# Swaps in a nanobody against a bacterial 4'-phosphopantetheinyl transferase domain-containing protein

Target, a 4'-phosphopantetheinyl transferase domain-containing protein: MLIGLGHDIQLIAELTTVEALKVPGIFFTNTECLYFSQSKNPLQSMAGTFSAKEALFKALAMATNFYWTDVEVRHNSRYAPYFEFYGSLAEHFQLQGWTVHLSISHSGDYVSTVVAISPQP

Starting nanobody (numbered sequentially, like the target): QVQLQESGGGLVQPGGSLRLSCAASGFTVGSAQMSWVRQAPGEGREWVSSIRWYSGPTYYADSVKGRFTIARDNVKNTLYLLMDSLKSDDTAVYYCARVGRKAELESWGQGTQVTVSS

The two are predicted to dock like this:
């Protein structure tokens, strides 16, 4: 059973004019911005991260009250994306015992993300 | 149409205080994430503080934590930045910004100058 499911599709070019995304602390963490700058395709990596947080927002319809930098997209040693949570959002997931799953894909001008929330690992 | 207008800047001595205001129209400040961002001459924009919609938490950059307070007044539809213990490094143009869902919903004010000099 799924607690929540969110999907987002993002045209990469739409994000190039958004000034708020360029100021670390508003939407992205410093760690995320560093990751983008070290990526072979910084705009694509940024769009994937933006889209991942939007998909999470949709999966957590009632939890619209989380701060964007309390969600951080990280990558493991195999370069697979996952979420790191902070603040009250982290506490909420721990109290509920929920597991959050993330998948990011891209093709051409678009990125696509899926977030699933399950009660168990 | 969304509009943001900052005011309350000025010249102040080190150690002084100022209150910046951001009057909003076209939306309710309580329904959006609001941020203060500053830009010193010749430098990039630096995030200062944010407040989440409704009764969400407040956040501060390390450089201003303990000295600045972000607040909002839903009756006046106005965002505030209360600045205490001002330093010369706080000299900048201060902008308020609205960040909603999806990048298309961002809005910025015109800015207000804060100058801290002895």
């Amino acid at each position: 059973m799924l607690i929540g499911l969110g999907h987002d599709i993002q045209l990469i070019a739409e994000l190039t004019t958004v000034e708020a995304l360029k100021v670390p602390g508003i939407f992205f963490t410093n760690t995320e911005c560093l990751y983008f700058s070290q990526s072979k395709n910084p705009l694509q990596s940024m769009a994937g991260t933006f889209s991942a947080k939007e998909a999470l927002f949709k999966a957590l319809a009632m939890a619209t009250n989380f701060y964007w930098t309390d969600v951080e997209v990280r990558h493991n040693s195999r370069y697979a994306p996952y979420f790191e949570f902070y603040g009250s959002l982290a506490e909420h997931f721990q109290l509920q015992g929920w597991t959050v799953h993330l998948s990011i894909s891209h093709s051409g001008d678009y990125v696509s993300t899926v977030v699933a929330i399950s009660p168990q690992p | 149409q969304v509009q943001l207008q900052e005011s309350g800047g000025g010249l102040v001595q080190p150690g002084g205080s100022l209150r910046l205001s951001c009057a909003a129209s076209g939306f309710t400040v309580g329904s959006a994430q609001m941020s203060w961002v500053r830009q010193a001459p010749g430098e990039g924009r630096e995030w200062v503080s944010s407040i989440r919609w409704y009764s969400g938490p407040t956040y501060y950059a390390d450089s201003v934590k303990g000295r600045f307070t972000i607040a909002r007044d839903n009756v006046k539809n106005t965002l505030y930045l209360l600045m205490d213990s001002l330093k010369s490094d706080d000299t900048a143009v201060y902008y308020c910004a609205r960040v909603g869902r999806k990048a298309e919903l961002e809005s910025w004010g015109q800015g207000t100058q804060v100058t801290v000099s002895s």

Every structure and binding effect below was computed rather than measured.

## S50N

Modeling suggested that, upon S50N, the binder lost much of its affinity relative to the starting baseline. Ser50 in CDR2 had hydrogen-bonded to target Tyr67 and packed against it. Asparagine gave no reliable pose, perhaps because its larger amide did not fit beside the ring.

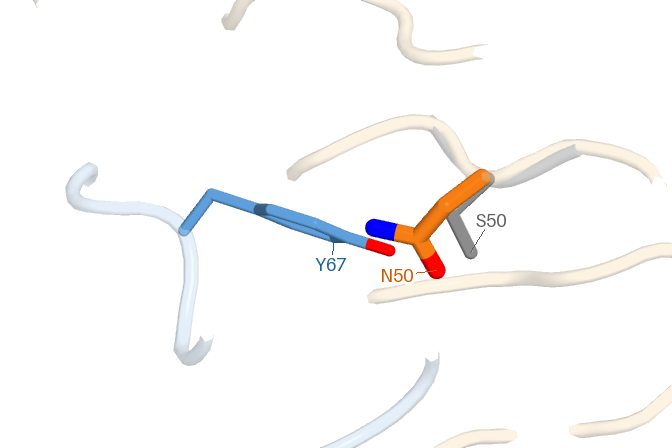
S50N on the earlier pose near target Tyr67, with the old side chain gray, the new one orange and the target blue. Only one of the repeated predictions is pictured each time, with dashes for its possible hydrogen bonds; a bond that most other predictions lack is treated as absent in the text.

## K102I

With K102I, the binder's predicted hold loosened. Lys102 in CDR3 had made a salt bridge to target Asp8, hydrogen-bonded to Gln10 and lain against Phe50 and Glu54. Isoleucine offers neither charge nor side-chain hydrogen bonds, a plausible cause, though its own placement was uncertain.

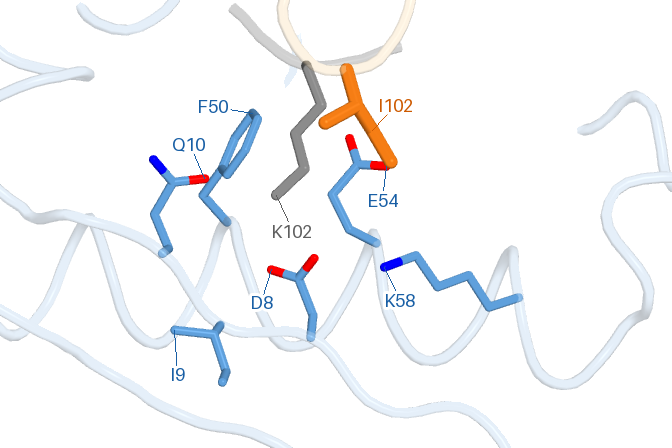
K102I with target Asp8, Gln10, Phe50 and Glu54.

## E106R

The predicted effect of E106R was weaker binding. Glu106 in CDR3 had rested on target Val18 and Glu19 and hydrogen-bonded to the backbone of Glu19 and Ala20. Arginine kept no steady contact, probably because it cannot accept hydrogen bonds from backbone amides as a carboxylate does.

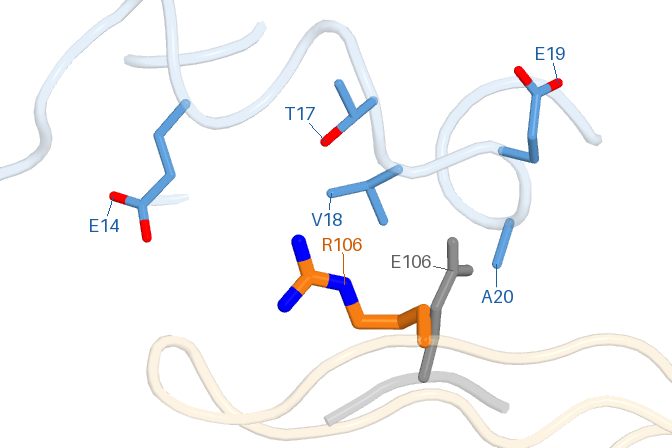
E106R with target Val18, Glu19 and Ala20.

## S35K and R101K

Upon S35K and R101K, the binder lost a great deal of modeled affinity and had no dependable pose. Ser35 in CDR1 had only grazed target Ile26, while Arg101 in CDR3 had paired with target Glu54 and leaned on Phe57. Lysine may have crowded position 35 or poorly replaced arginine's flat, charged head at 101.

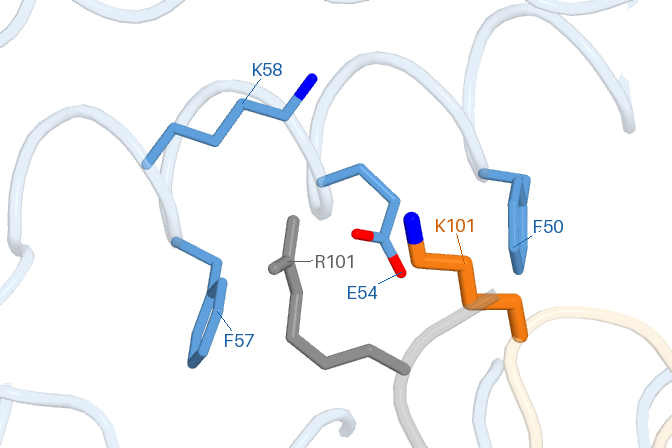
R101K on the earlier pose, with target Glu54 and Phe57.

## Q33Y and E104K

With Q33Y and E104K, the computed hold loosened sharply, leaving the pose unresolved. Gln33 in CDR1 had hydrogen-bonded to the backbone of target Ile26 and touched Tyr67, whereas Glu104 in CDR3 had no steady partner. A bulky ring at 33 was the more obvious suspect, but the charge reversal could also have mattered.

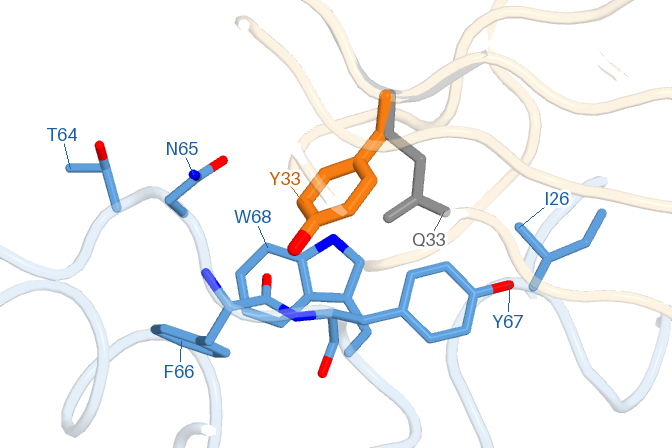
Q33Y on the earlier pose, with target Ile26, Tyr67 and Trp68.

## V99Y

The expected effect of V99Y was much weaker binding. Val99 in CDR3 had nestled against target Ala20 and Ile26. No trustworthy pose emerged with tyrosine, which was probably too long for this nonpolar spot.

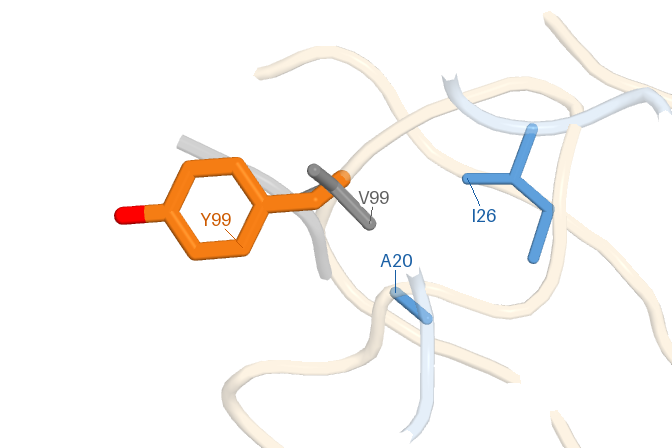
V99Y on the earlier pose, with target Ala20 and Ile26.

## S55R and R101S

Modeling suggested that S55R with R101S cost the binder much of its affinity, and the complex could not be placed reliably. Ser55 in CDR2 had merely brushed target Asn65. Serine at 101 could not replace the salt bridge to target Glu54, a likely problem, although this design did not separate the swaps.

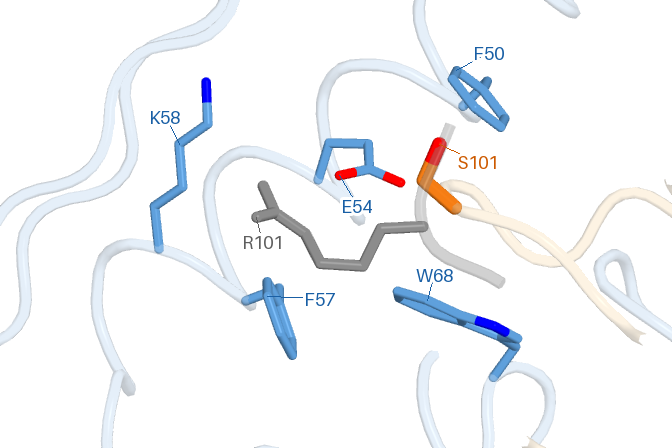
R101S on the earlier pose, with target Glu54 and Phe57.

## A103G

With A103G, the predicted hold became far looser, and no clear pose remained. Ala103 in CDR3 had packed against target Val18. Glycine removes that methyl group, but it also frees the backbone, which may have unsettled the loop carrying Arg101 and Lys102.

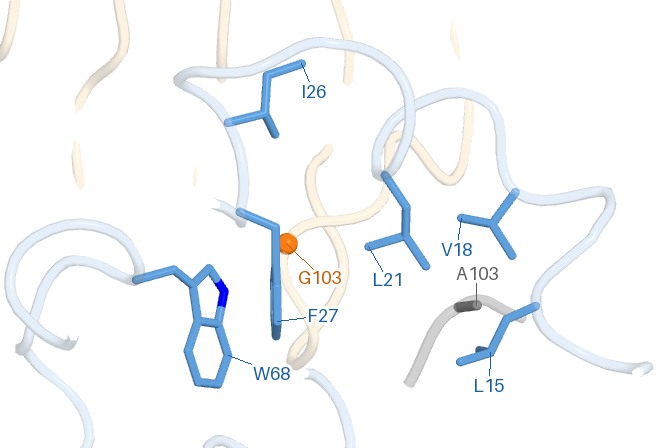
A103G on the earlier pose, with target Val18, Leu21 and Phe27.

## W53P and V99I

The predicted effect of W53P with V99I was much stronger binding, and this design replaced the start as the baseline. Trp53 in CDR2 had touched target Asn65, while proline had no steady partner. At 99, valine's contacts with target Ala20 and Ile26 gave way to isoleucine's with Ile26 and Phe27.

Binder Leu105 also gained packing against target Val18 and Phe50, though binder Arg52 lost its hydrogen bond to the backbone of target Phe66. An extra carbon may have filled the nonpolar patch better, or proline may have stiffened CDR2. Neither swap was tested alone.

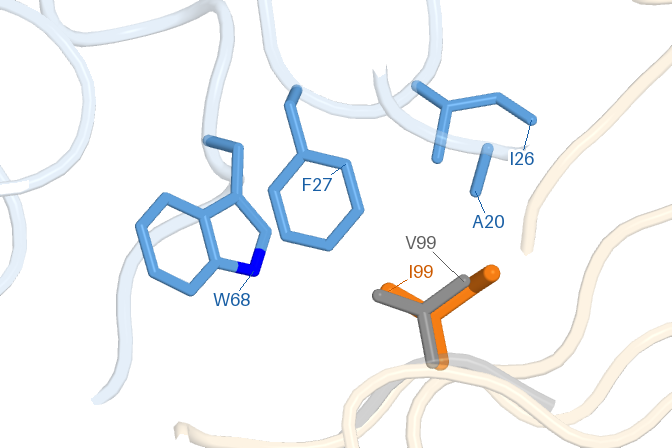
V99I with target Ala20, Ile26, Phe27 and Trp68.

## G100Y

Modeling suggested that, upon G100Y, the binder gained affinity, so the swap joined the baseline. Gly100 in CDR3 had skimmed target Phe27 and Trp68, and tyrosine only just reached Val18.

The pose shifted, however. Binder Gln33 gained a hydrogen bond to target Trp68, and framework Arg45 and Trp47 met target Val23 and Tyr67, respectively, while binder Tyr59 lost its hydrogen bond to target Asp70. The benefit may have come from this reseating more than from the ring's own contacts.

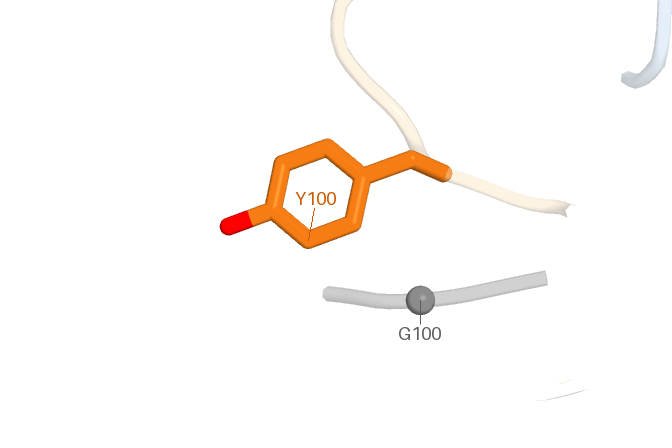
G100Y, with no target residue close enough to draw.

## G30R and G56D

With G30R and G56D, the modeled hold loosened. Position 30 in CDR1 had no steady contact before or after, and position 56 in CDR2 lost its light touch on target Asn65. The pose moved, separating binder Pro57 from target Asn65 and breaking a hydrogen bond between binder Arg101 and target Gln10. This pair alone could not show which swap was responsible.

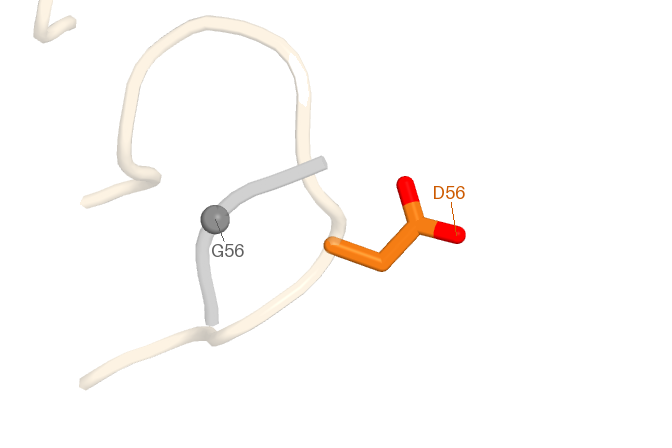
G56D, with the old binder laid onto the new pose.

## R101W and E106V

The expected effect of R101W with E106V was far weaker binding, with no credible pose. Binder Arg101 had bonded to target Gln10 and Glu54, and binder Glu106 to the backbone of target Glu19 and Ala20. Hydrophobic replacements presumably removed both polar anchors, though their shares of the loss were unknown.

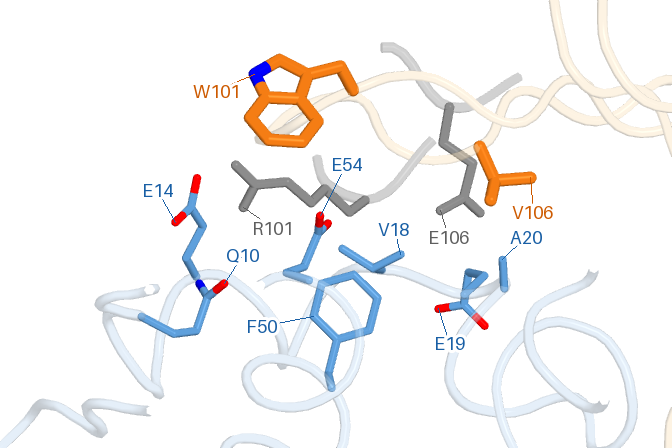
R101W and E106V on the earlier pose, with target Gln10, Glu19, Ala20 and Glu54.

## Y100G and A103E

Upon Y100G and A103E, the binder roughly retained its predicted affinity, and the baseline stood. Gly100 again skimmed target Phe27 and Trp68, while Glu103 gave up alanine's packing against target Thr17 and Val18. In the shifted pose, binder Lys102 regained its salt bridge to target Asp8.

Since Tyr100 had helped earlier, glutamate may have offset its removal. The result also suggested that A103G had suffered more from flexibility than from losing a contact.

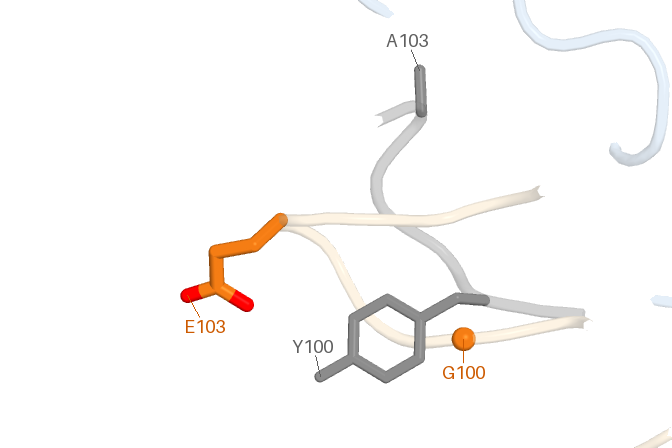
Y100G and A103E, with the old binder laid onto the new pose.

## G56D

With G56D alone, the computed hold loosened, so this swap was harmful even without G30R. Binder positions 56 and 57 again lost touch with target Asn65, while binder Arg101 traded its bond to target Gln10 for packing against Glu54, Phe57 and Trp68. These mixed changes did not settle the cause. The loop may have needed glycine's backbone freedom or tolerated the charge poorly.

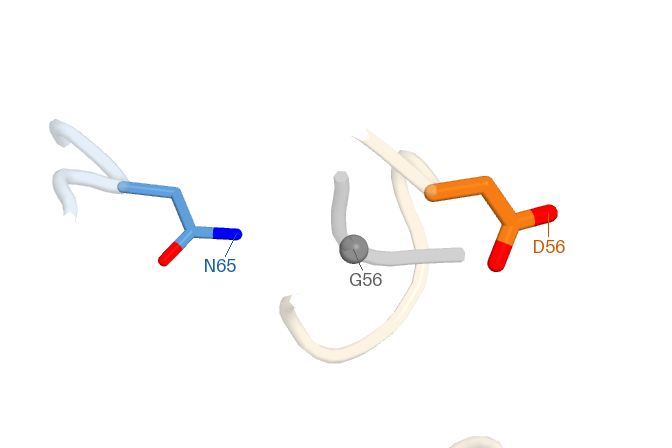
G56D with target Asn65.

## Y59F

Y59F was predicted to make binding neither stronger nor weaker, and the baseline kept tyrosine. This CDR2 ring still lay against target Tyr67 and now also met Phe66. The hydroxyl seemed dispensable, which made sense because its bond to target Asp70 had already gone.

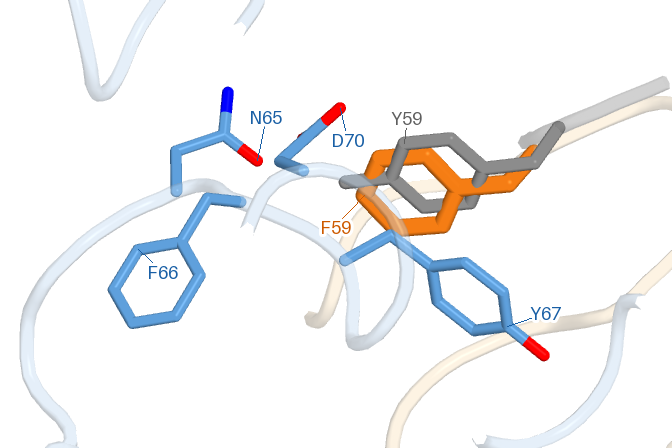
Y59F with target Phe66, Tyr67 and Asp70.

## P57T

Modeling suggested that, upon P57T, the binder gained affinity, and the swap was kept. Pro57 in CDR2 had rested on target Asn65, whereas threonine made no lasting contact. As the pose shifted, binder Gln33 exchanged its earlier bond to target Trp68 for hydrogen bonds to the backbone of Ile26 and Trp68, plus packing against Tyr67. The gain was probably indirect, perhaps from relaxing proline's constraint on the loop.

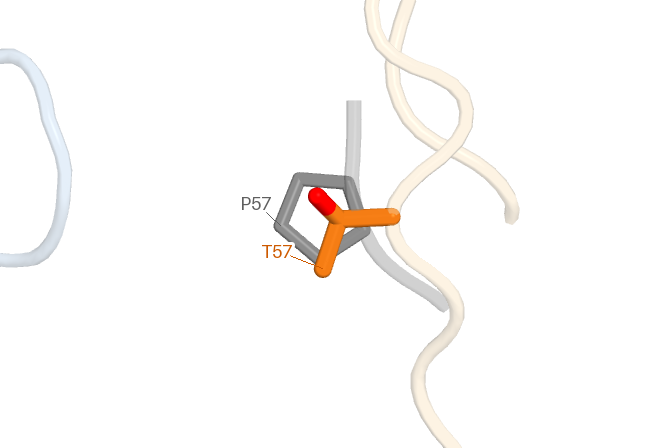
P57T, with the old binder laid onto the new pose.

## The resulting design and what the target wanted

The best design carried W53P, P57T, V99I and G100Y. It had a confidently modeled interface and was predicted to bind far better than the start.

Final sequence: QVQLQESGGGLVQPGGSLRLSCAASGFTVGSAQMSWVRQAPGEGREWVSSIRPYSGTTYYADSVKGRFTIARDNVKNTLYLLMDSLKSDDTAVYYCARIYRKAELESWGQGTQVTVSS

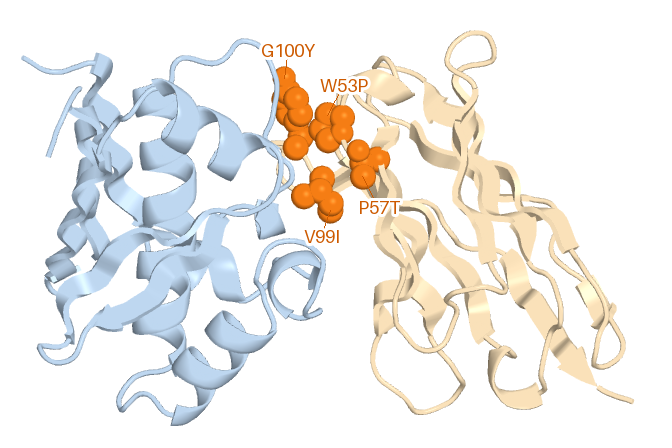
The final complex, with the target pale blue, the binder pale orange and side chains that differ from the start as orange spheres.

The predictions favored three charged anchors in CDR3: Arg101 against target Glu54, Lys102 against target Asp8 and Gln10, and Glu106 against the backbone of target Glu19 and Ala20. Beside them, they favored medium-sized aliphatic side chains, with Ile99 on target Ile26 and Leu105 on target Leu21, Phe27 and Phe50. Framework Val37, Trp47 and Trp108 also gathered around target Ile26.

Around target Tyr67, the preferred binder offered a hydrogen-bonding Gln33, a small Ser50, an aromatic ring at 59, and Arg52, which also paired with target Asp70. Binder Thr57 and Tyr100 seemed to help through the pose, with Tyr100 ending up against target Asn65.

The predictions argued against asparagine at binder position 50, aspartate at 56, tyrosine at 99, glycine at 103, and removing or reversing the charges at 102 and 106. They also disfavored replacing Gln33 or Arg101, although that evidence came only from paired swaps.